Engineer: A loop tryptophan sits among aromatic and basic side chains on our target, a TipAS antibiotic-recognition domain-containing protein from Actinomycetes.

The target is: MQPDRTYGSSGLDQTEATADGTALIGNFESHTRHLSSPEEREALARKIGEEWNQISSRLAELYATGVPSDDPRAQEVIQQHYNWLRYFWTPDRDSYLRLAEVYANQPKFRKRIERRKPKGLAGYLRDAMTTYAWARLS

The starting minibinder is: PKVSELSPEKLRELKEARIWAELVWAFIVPMEDEGTEEDLKEIKEDLDKAAKLLREFVPDEPVDEAEEDFENGKPGDAFQKLVKLFDEVLSS

Computed backbone of the complex, before any changes:
Amino acid sequence: MQPDRTYGSSGLDQTEATADGTALIGNFESHTRHLSSPEEREALARKIGEEWNQISSRLAELYATGVPSDDPRAQEVIQQHYNWLRYFWTPDRDSYLRLAEVYANQPKFRKRIERRKPKGLAGYLRDAMTTYAWARLS
Amino acid sequence: PKVSELSPEKLRELKEARIWAELVWAFIVPMEDEGTEEDLKEIKEDLDKAAKLLREFVPDEPVDEAEEDFENGKPGDAFQKLVKLFDEVLSS
Repeated sequence: MQPDRTYGSSGLDQTEATADGTALIGNFESHTRHLSSPEEREALARKIGEEWNQISSRLAELYATGVPSDDPRAQEVIQQHYNWLRYFWTPDRDSYLRLAEVYANQPKFRKRIERRKPKGLAGYLRDAMTTYAWARLS
Repeated sequence: PKVSELSPEKLRELKEARIWAELVWAFIVPMEDEGTEEDLKEIKEDLDKAAKLLREFVPDEPVDEAEEDFENGKPGDAFQKLVKLFDEVLSS
């Protein structure tokens, strides 16, 4: 299964999978997963974690140097964060805004975002996500 | 109960619980073998809430298996099982 596609074919007739693939992009859309070997699950989890670390570290650098959350550099990092979320689901504007508030206000997420990073990073992330949501999502 | 019989509020609760479980998984998996005792305590409440909700829809045995993984120091496996159960419920 691919990241936002579980199917390798294209140009098929209205195959049930392709039509249903469009439905799979709806509210529950997430990176489709098969139960694969333990090794494949572990590799995917490691990749997901490594990408989060890269995104959050870059954002922390921008924050620490005073780059505003609406700066194009910060917004490019948020684009990477949005793409990263698609391992789990494809947020619309409303759900992305709700996640932004979870990051800022729920202690367990705020603490994980700010672990070994500047205090206030979760609020910066929330602000940057808010700008992105209104500019790019519907 | 079947998904088609749920109130809009209950259906939203299930969907958000599934997303929450997967997000917890994303923040825990890199630390599965090296997770601190404090990290595990922070997500135990999330495990308990997800398990309680899932037991309204599925037999106890698959939920017990996820809880056992957690108690055996495998929180990544635990939450992956919970996400799979949520997916089964939401696709029913």

Analyst: All the structures and binding effects we discuss are computed, and none is measured.

Engineer: In binder helix 1, E22 rests against target F88, and L23 against target F109. What do E22R and L23F do together?

Analyst: Predicted affinity increases greatly, and this mutant becomes the incumbent, the design we build on. The pose shifts, R22 meets target W89, and F23 nestles among target W89, R98, L99, V102 and F109. The ring probably fills that pocket better, though this pair cannot separate the two contributions.

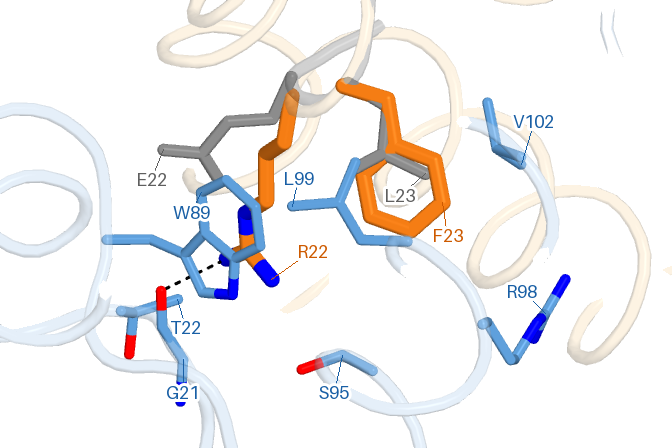
E22R and L23F near target W89, R98, L99 and V102, with old side chains gray, new ones orange and target residues blue. Each close-up shows one of several predicted models, with close polar atoms joined by dashes; the discussion ignores those that don't recur across predictions.

Engineer: On the same helix, I19 now lies against target R98. What about I19E?

Analyst: It is predicted to stabilize the complex, and joins the incumbent. E19 still leans on R98, adding a salt bridge to it and a hydrogen bond to target S95. These polar contacts apparently outweigh the loss of binder E16's bridge to R98.

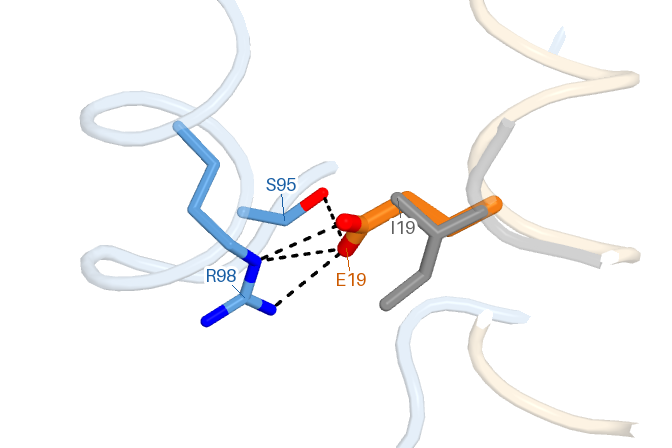
I19E beside target S95 and R98.

Engineer: And E19W, replacing that partner of S95 and R98?

Analyst: The modelled interaction gets much weaker, so E19 stays. Tryptophan only grazes both target residues. Binder E16 recovers its bridge, but that seems a poor substitute for an acid at position 19.

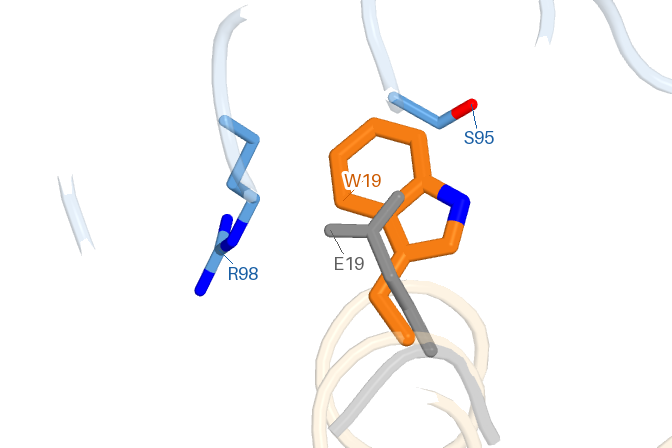
E19W beside target S95 and R98.

Engineer: Binder R22 sits against target W89. How does R22I fare?

Analyst: Predicted affinity is about unchanged, and R22 remains. Isoleucine also contacts W89, although binder E19 loses its hydrogen bond to target S95. Position 22 seems not to need a positive charge.

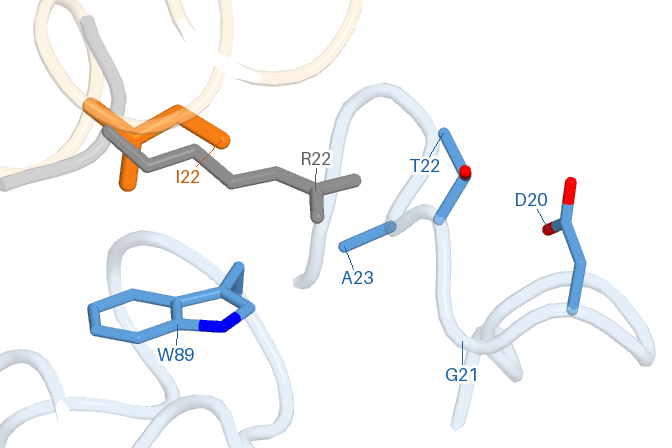
R22I near target T22 and W89.

Engineer: In binder helix 2, E42 lies against target K108, with a hydrogen bond involving the backbone. What does E42Y do?

Analyst: It is predicted to be harmless, but is not carried forward. Tyrosine keeps the packing without the hydrogen bond, suggesting that bond adds little.

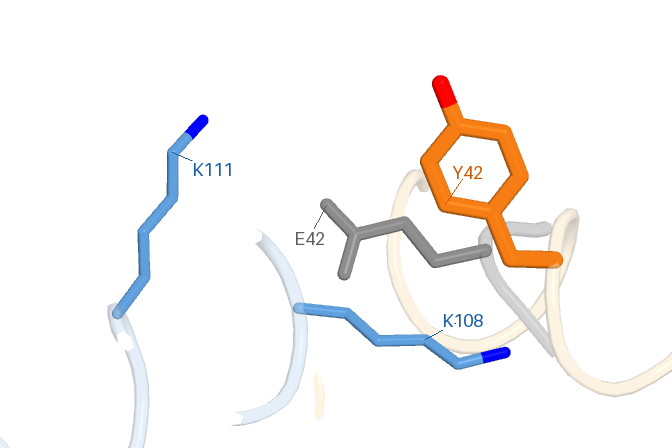
E42Y near target K108 and K111.

Engineer: Nearby, binder D39 forms salt bridges with target R112 and R115, plus packing and a backbone hydrogen bond with R112. What about D39Q?

Analyst: The modelled interaction holds steady, and the incumbent stands. Glutamine merely brushes R112. Perhaps the bridges gain little overall, since pairing charges means giving up favorable interactions with water.

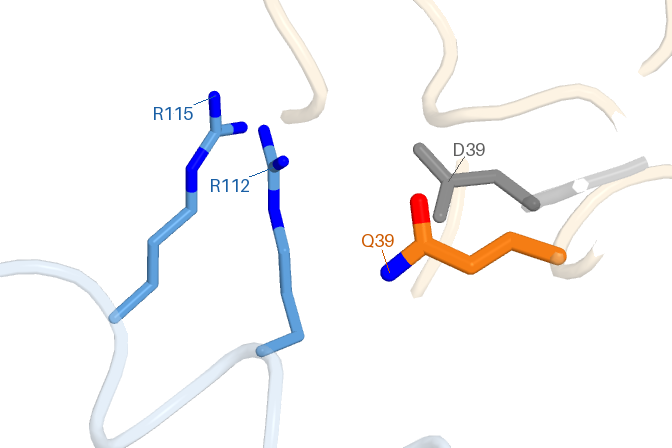
D39Q beside target R112 and R115.

Engineer: Binder F23 touches target W89, R98, L99, V102 and F109. What happens with the reversal F23L?

Analyst: It is predicted to impair binding severely, so F23 stays. Leucine keeps L99, V102 and F109 but misses W89 and R98, and binder E19 stops packing against R98. This isolates position 23, where the larger ring probably spans a pocket that leucine only partly fills.

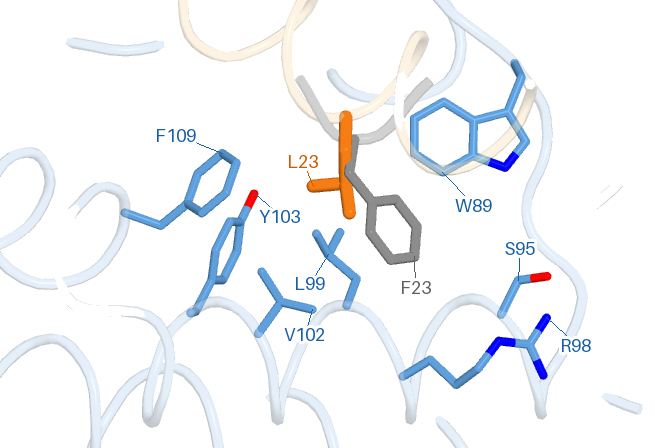
F23L among target W89, R98, L99, V102 and F109.

Engineer: E34, in a binder loop, makes a salt bridge with target R116. What follows from E34R?

Analyst: Predicted affinity hardly moves, and E34 is retained. Arginine finds no lasting partner on the target. It may simply turn toward solvent, avoiding the like charge.

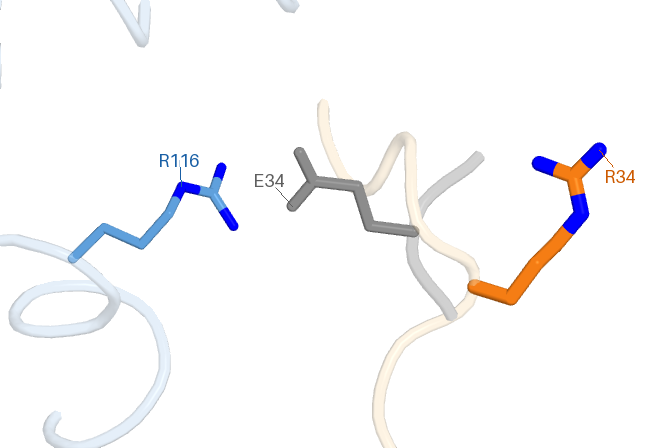
E34R near target R116.

Engineer: Suppose E34H replaces that bridging residue, along with I28V in helix 1, where I28 skims target R112?

Analyst: The pair is predicted to be neutral and is not adopted. The binder repositions, H34 grazes R112, and V28 has no steady contact. Again the R116 bridge looks dispensable.

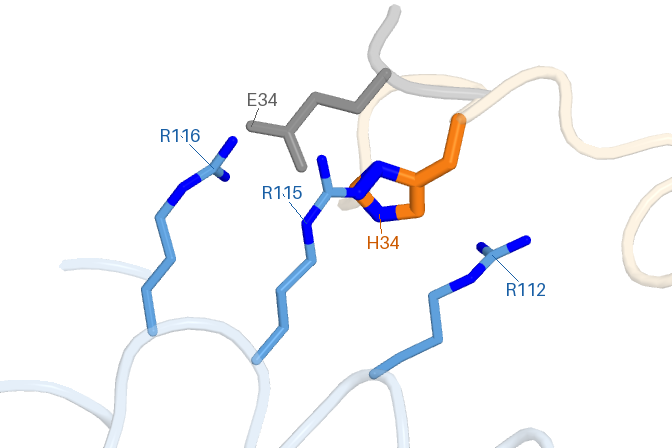
E34H near target R112, R115 and R116.

Engineer: A26, in binder helix 1, rests on target F88. How does A26V compare?

Analyst: It is predicted to destabilize the complex, so alanine stays. Valine reaches target W84, L85 and W89 as well as F88. Touching more need not mean fitting better, and the branched side chain may crowd this spot.

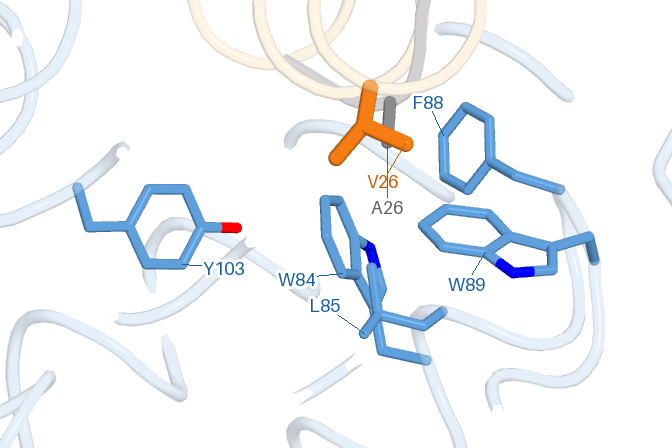
A26V among target W84, L85, F88 and W89.

Engineer: What if F23Y and A26W change both the ring in the pocket and the alanine against target F88?

Analyst: Predicted affinity decreases sharply, and neither is kept. Y23 contacts target L99, V102 and F109 but loses W89 and R98, while W26 lies against F88 and W89. Binder E19, W20 and R22 also lose contacts. Added bulk may unseat the helix, but this mutant cannot tell us which mutation is responsible.

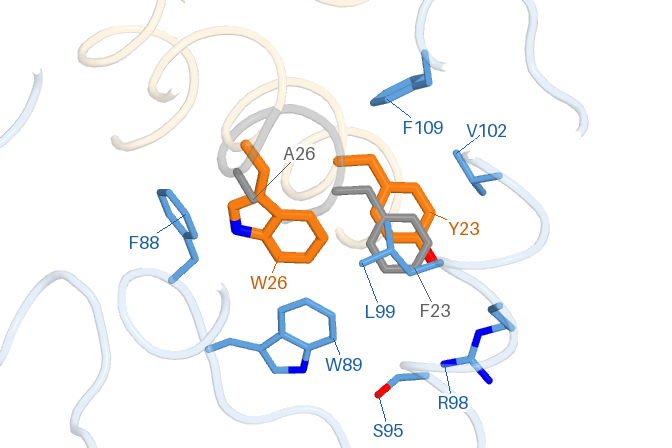
F23Y and A26W near target F88, W89, L99 and F109.

Engineer: And A26W alone, at that contact with F88?

Analyst: It is predicted to be very harmful, and A26 remains. No reliable pose emerges, so its contacts are unknown. Taken with valine, it suggests there is little room here. It could also account for the preceding loss, leaving tyrosine's own effect unresolved.

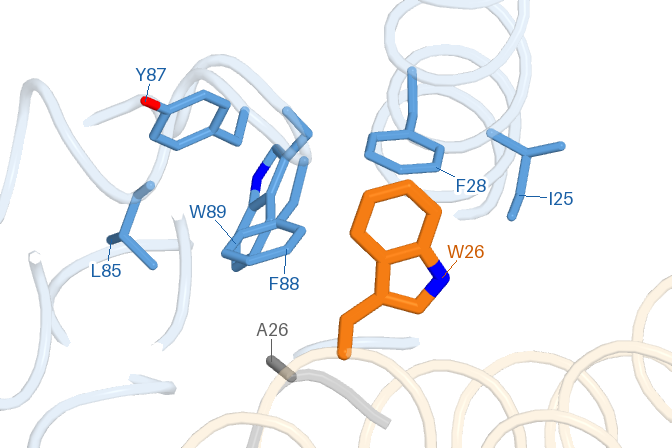
A26W with target L85, F88 and W89.

Engineer: Binder D33 is a loop residue with no regular target partner. What about D33E together with F23L in the pocket?

Analyst: The modelled interaction gets far weaker, and the incumbent holds. E33 just brushes target R46, while L23 touches target W89, L99 and V102 but misses R98 and F109. Since F23L alone also brings a large predicted loss, the missing ring is the likely cause.

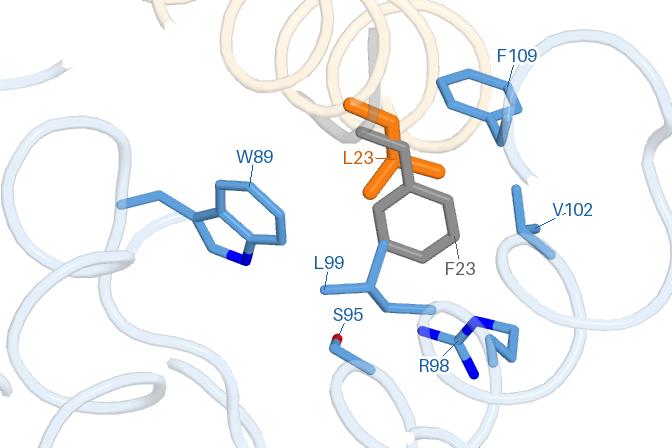
F23L near target W89, L99, V102 and F109.

Engineer: R18, in binder helix 1, lightly touches target D20 and T22. How does R18H fare with D39Q, at the bridges to target R112 and R115?

Analyst: Predicted binding is much the same, so both are set aside. H18 has no persistent contact and Q39 skims R112. Binder V29 loses target A45, and binder E34 loses its bridge to R116. The bridges to these target arginines seem to contribute little even collectively.

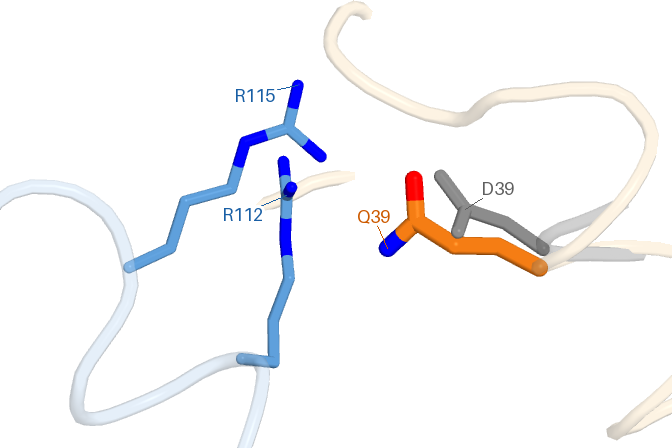
D39Q near target R112 and R115.

Engineer: Neither loop residue D33 nor K84 in binder helix 4 steadily touches the target. What do D33S and K84S do?

Analyst: Together they are predicted to be harmless, without displacing the incumbent. The pose moves, and S84 hydrogen-bonds to target E29 while S33 stays unengaged. The new bond may only replace one with water.

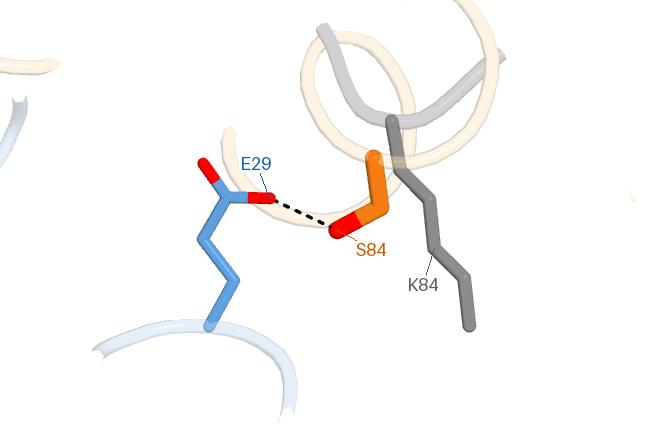
K84S beside target E29.

Engineer: Also in helix 4, Q80 makes glancing contact with target F28. What about Q80I?

Analyst: Predicted affinity decreases, so Q80 is kept. Isoleucine settles against F28, which looks favorable, so the contacts do not explain the loss.

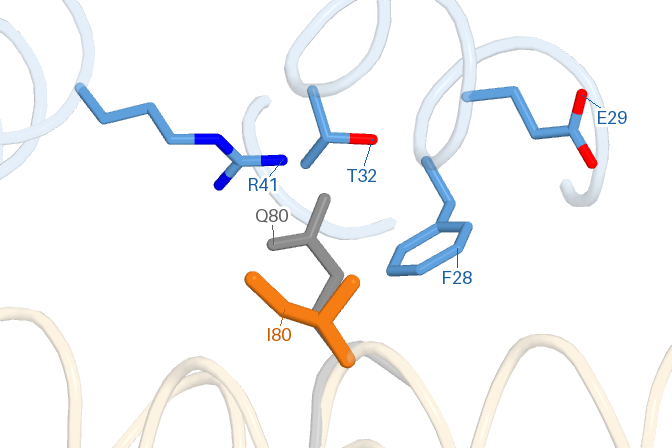
Q80I near target F28, E29, T32 and R41.

Engineer: Which design comes out best overall?

Analyst: The incumbent carrying I19E, E22R and L23F, which together are predicted to improve binding greatly over the start. Its interface is modelled with confidence.

Its sequence is: PKVSELSPEKLRELKEAREWARFVWAFIVPMEDEGTEEDLKEIKEDLDKAAKLLREFVPDEPVDEAEEDFENGKPGDAFQKLVKLFDEVLSS

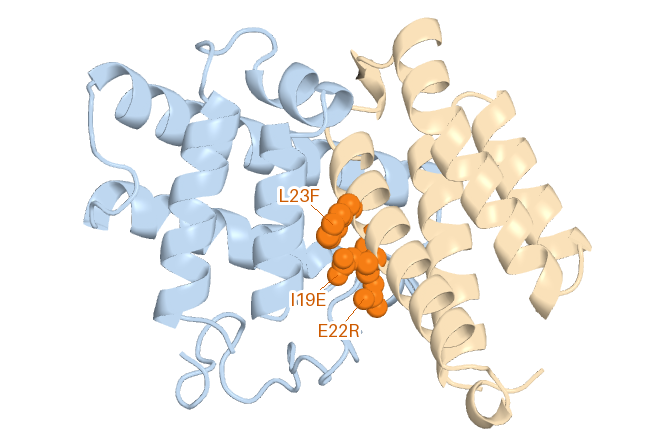
The whole final complex, with the target pale blue, the binder pale orange and the side chains changed by I19E, E22R and L23F as orange spheres.

Engineer: What does this target want from a binder?

Analyst: The predictions favor a helix that presents phenylalanine at 23 to the target's W89, R98, L99, V102 and F109, glutamate at 19 to its S95 and R98, and a small alanine at 26 to its F88. Binder W20, W25, F27, V29 and P30 extend the hydrophobic face, though no mutant tests them. Position 22 accepts arginine or isoleucine, and the acids at 34, 39 and 42 look replaceable. For predicted affinity, avoid leucine at 23, tryptophan at 19, larger side chains at 26, and isoleucine in place of glutamine at 80.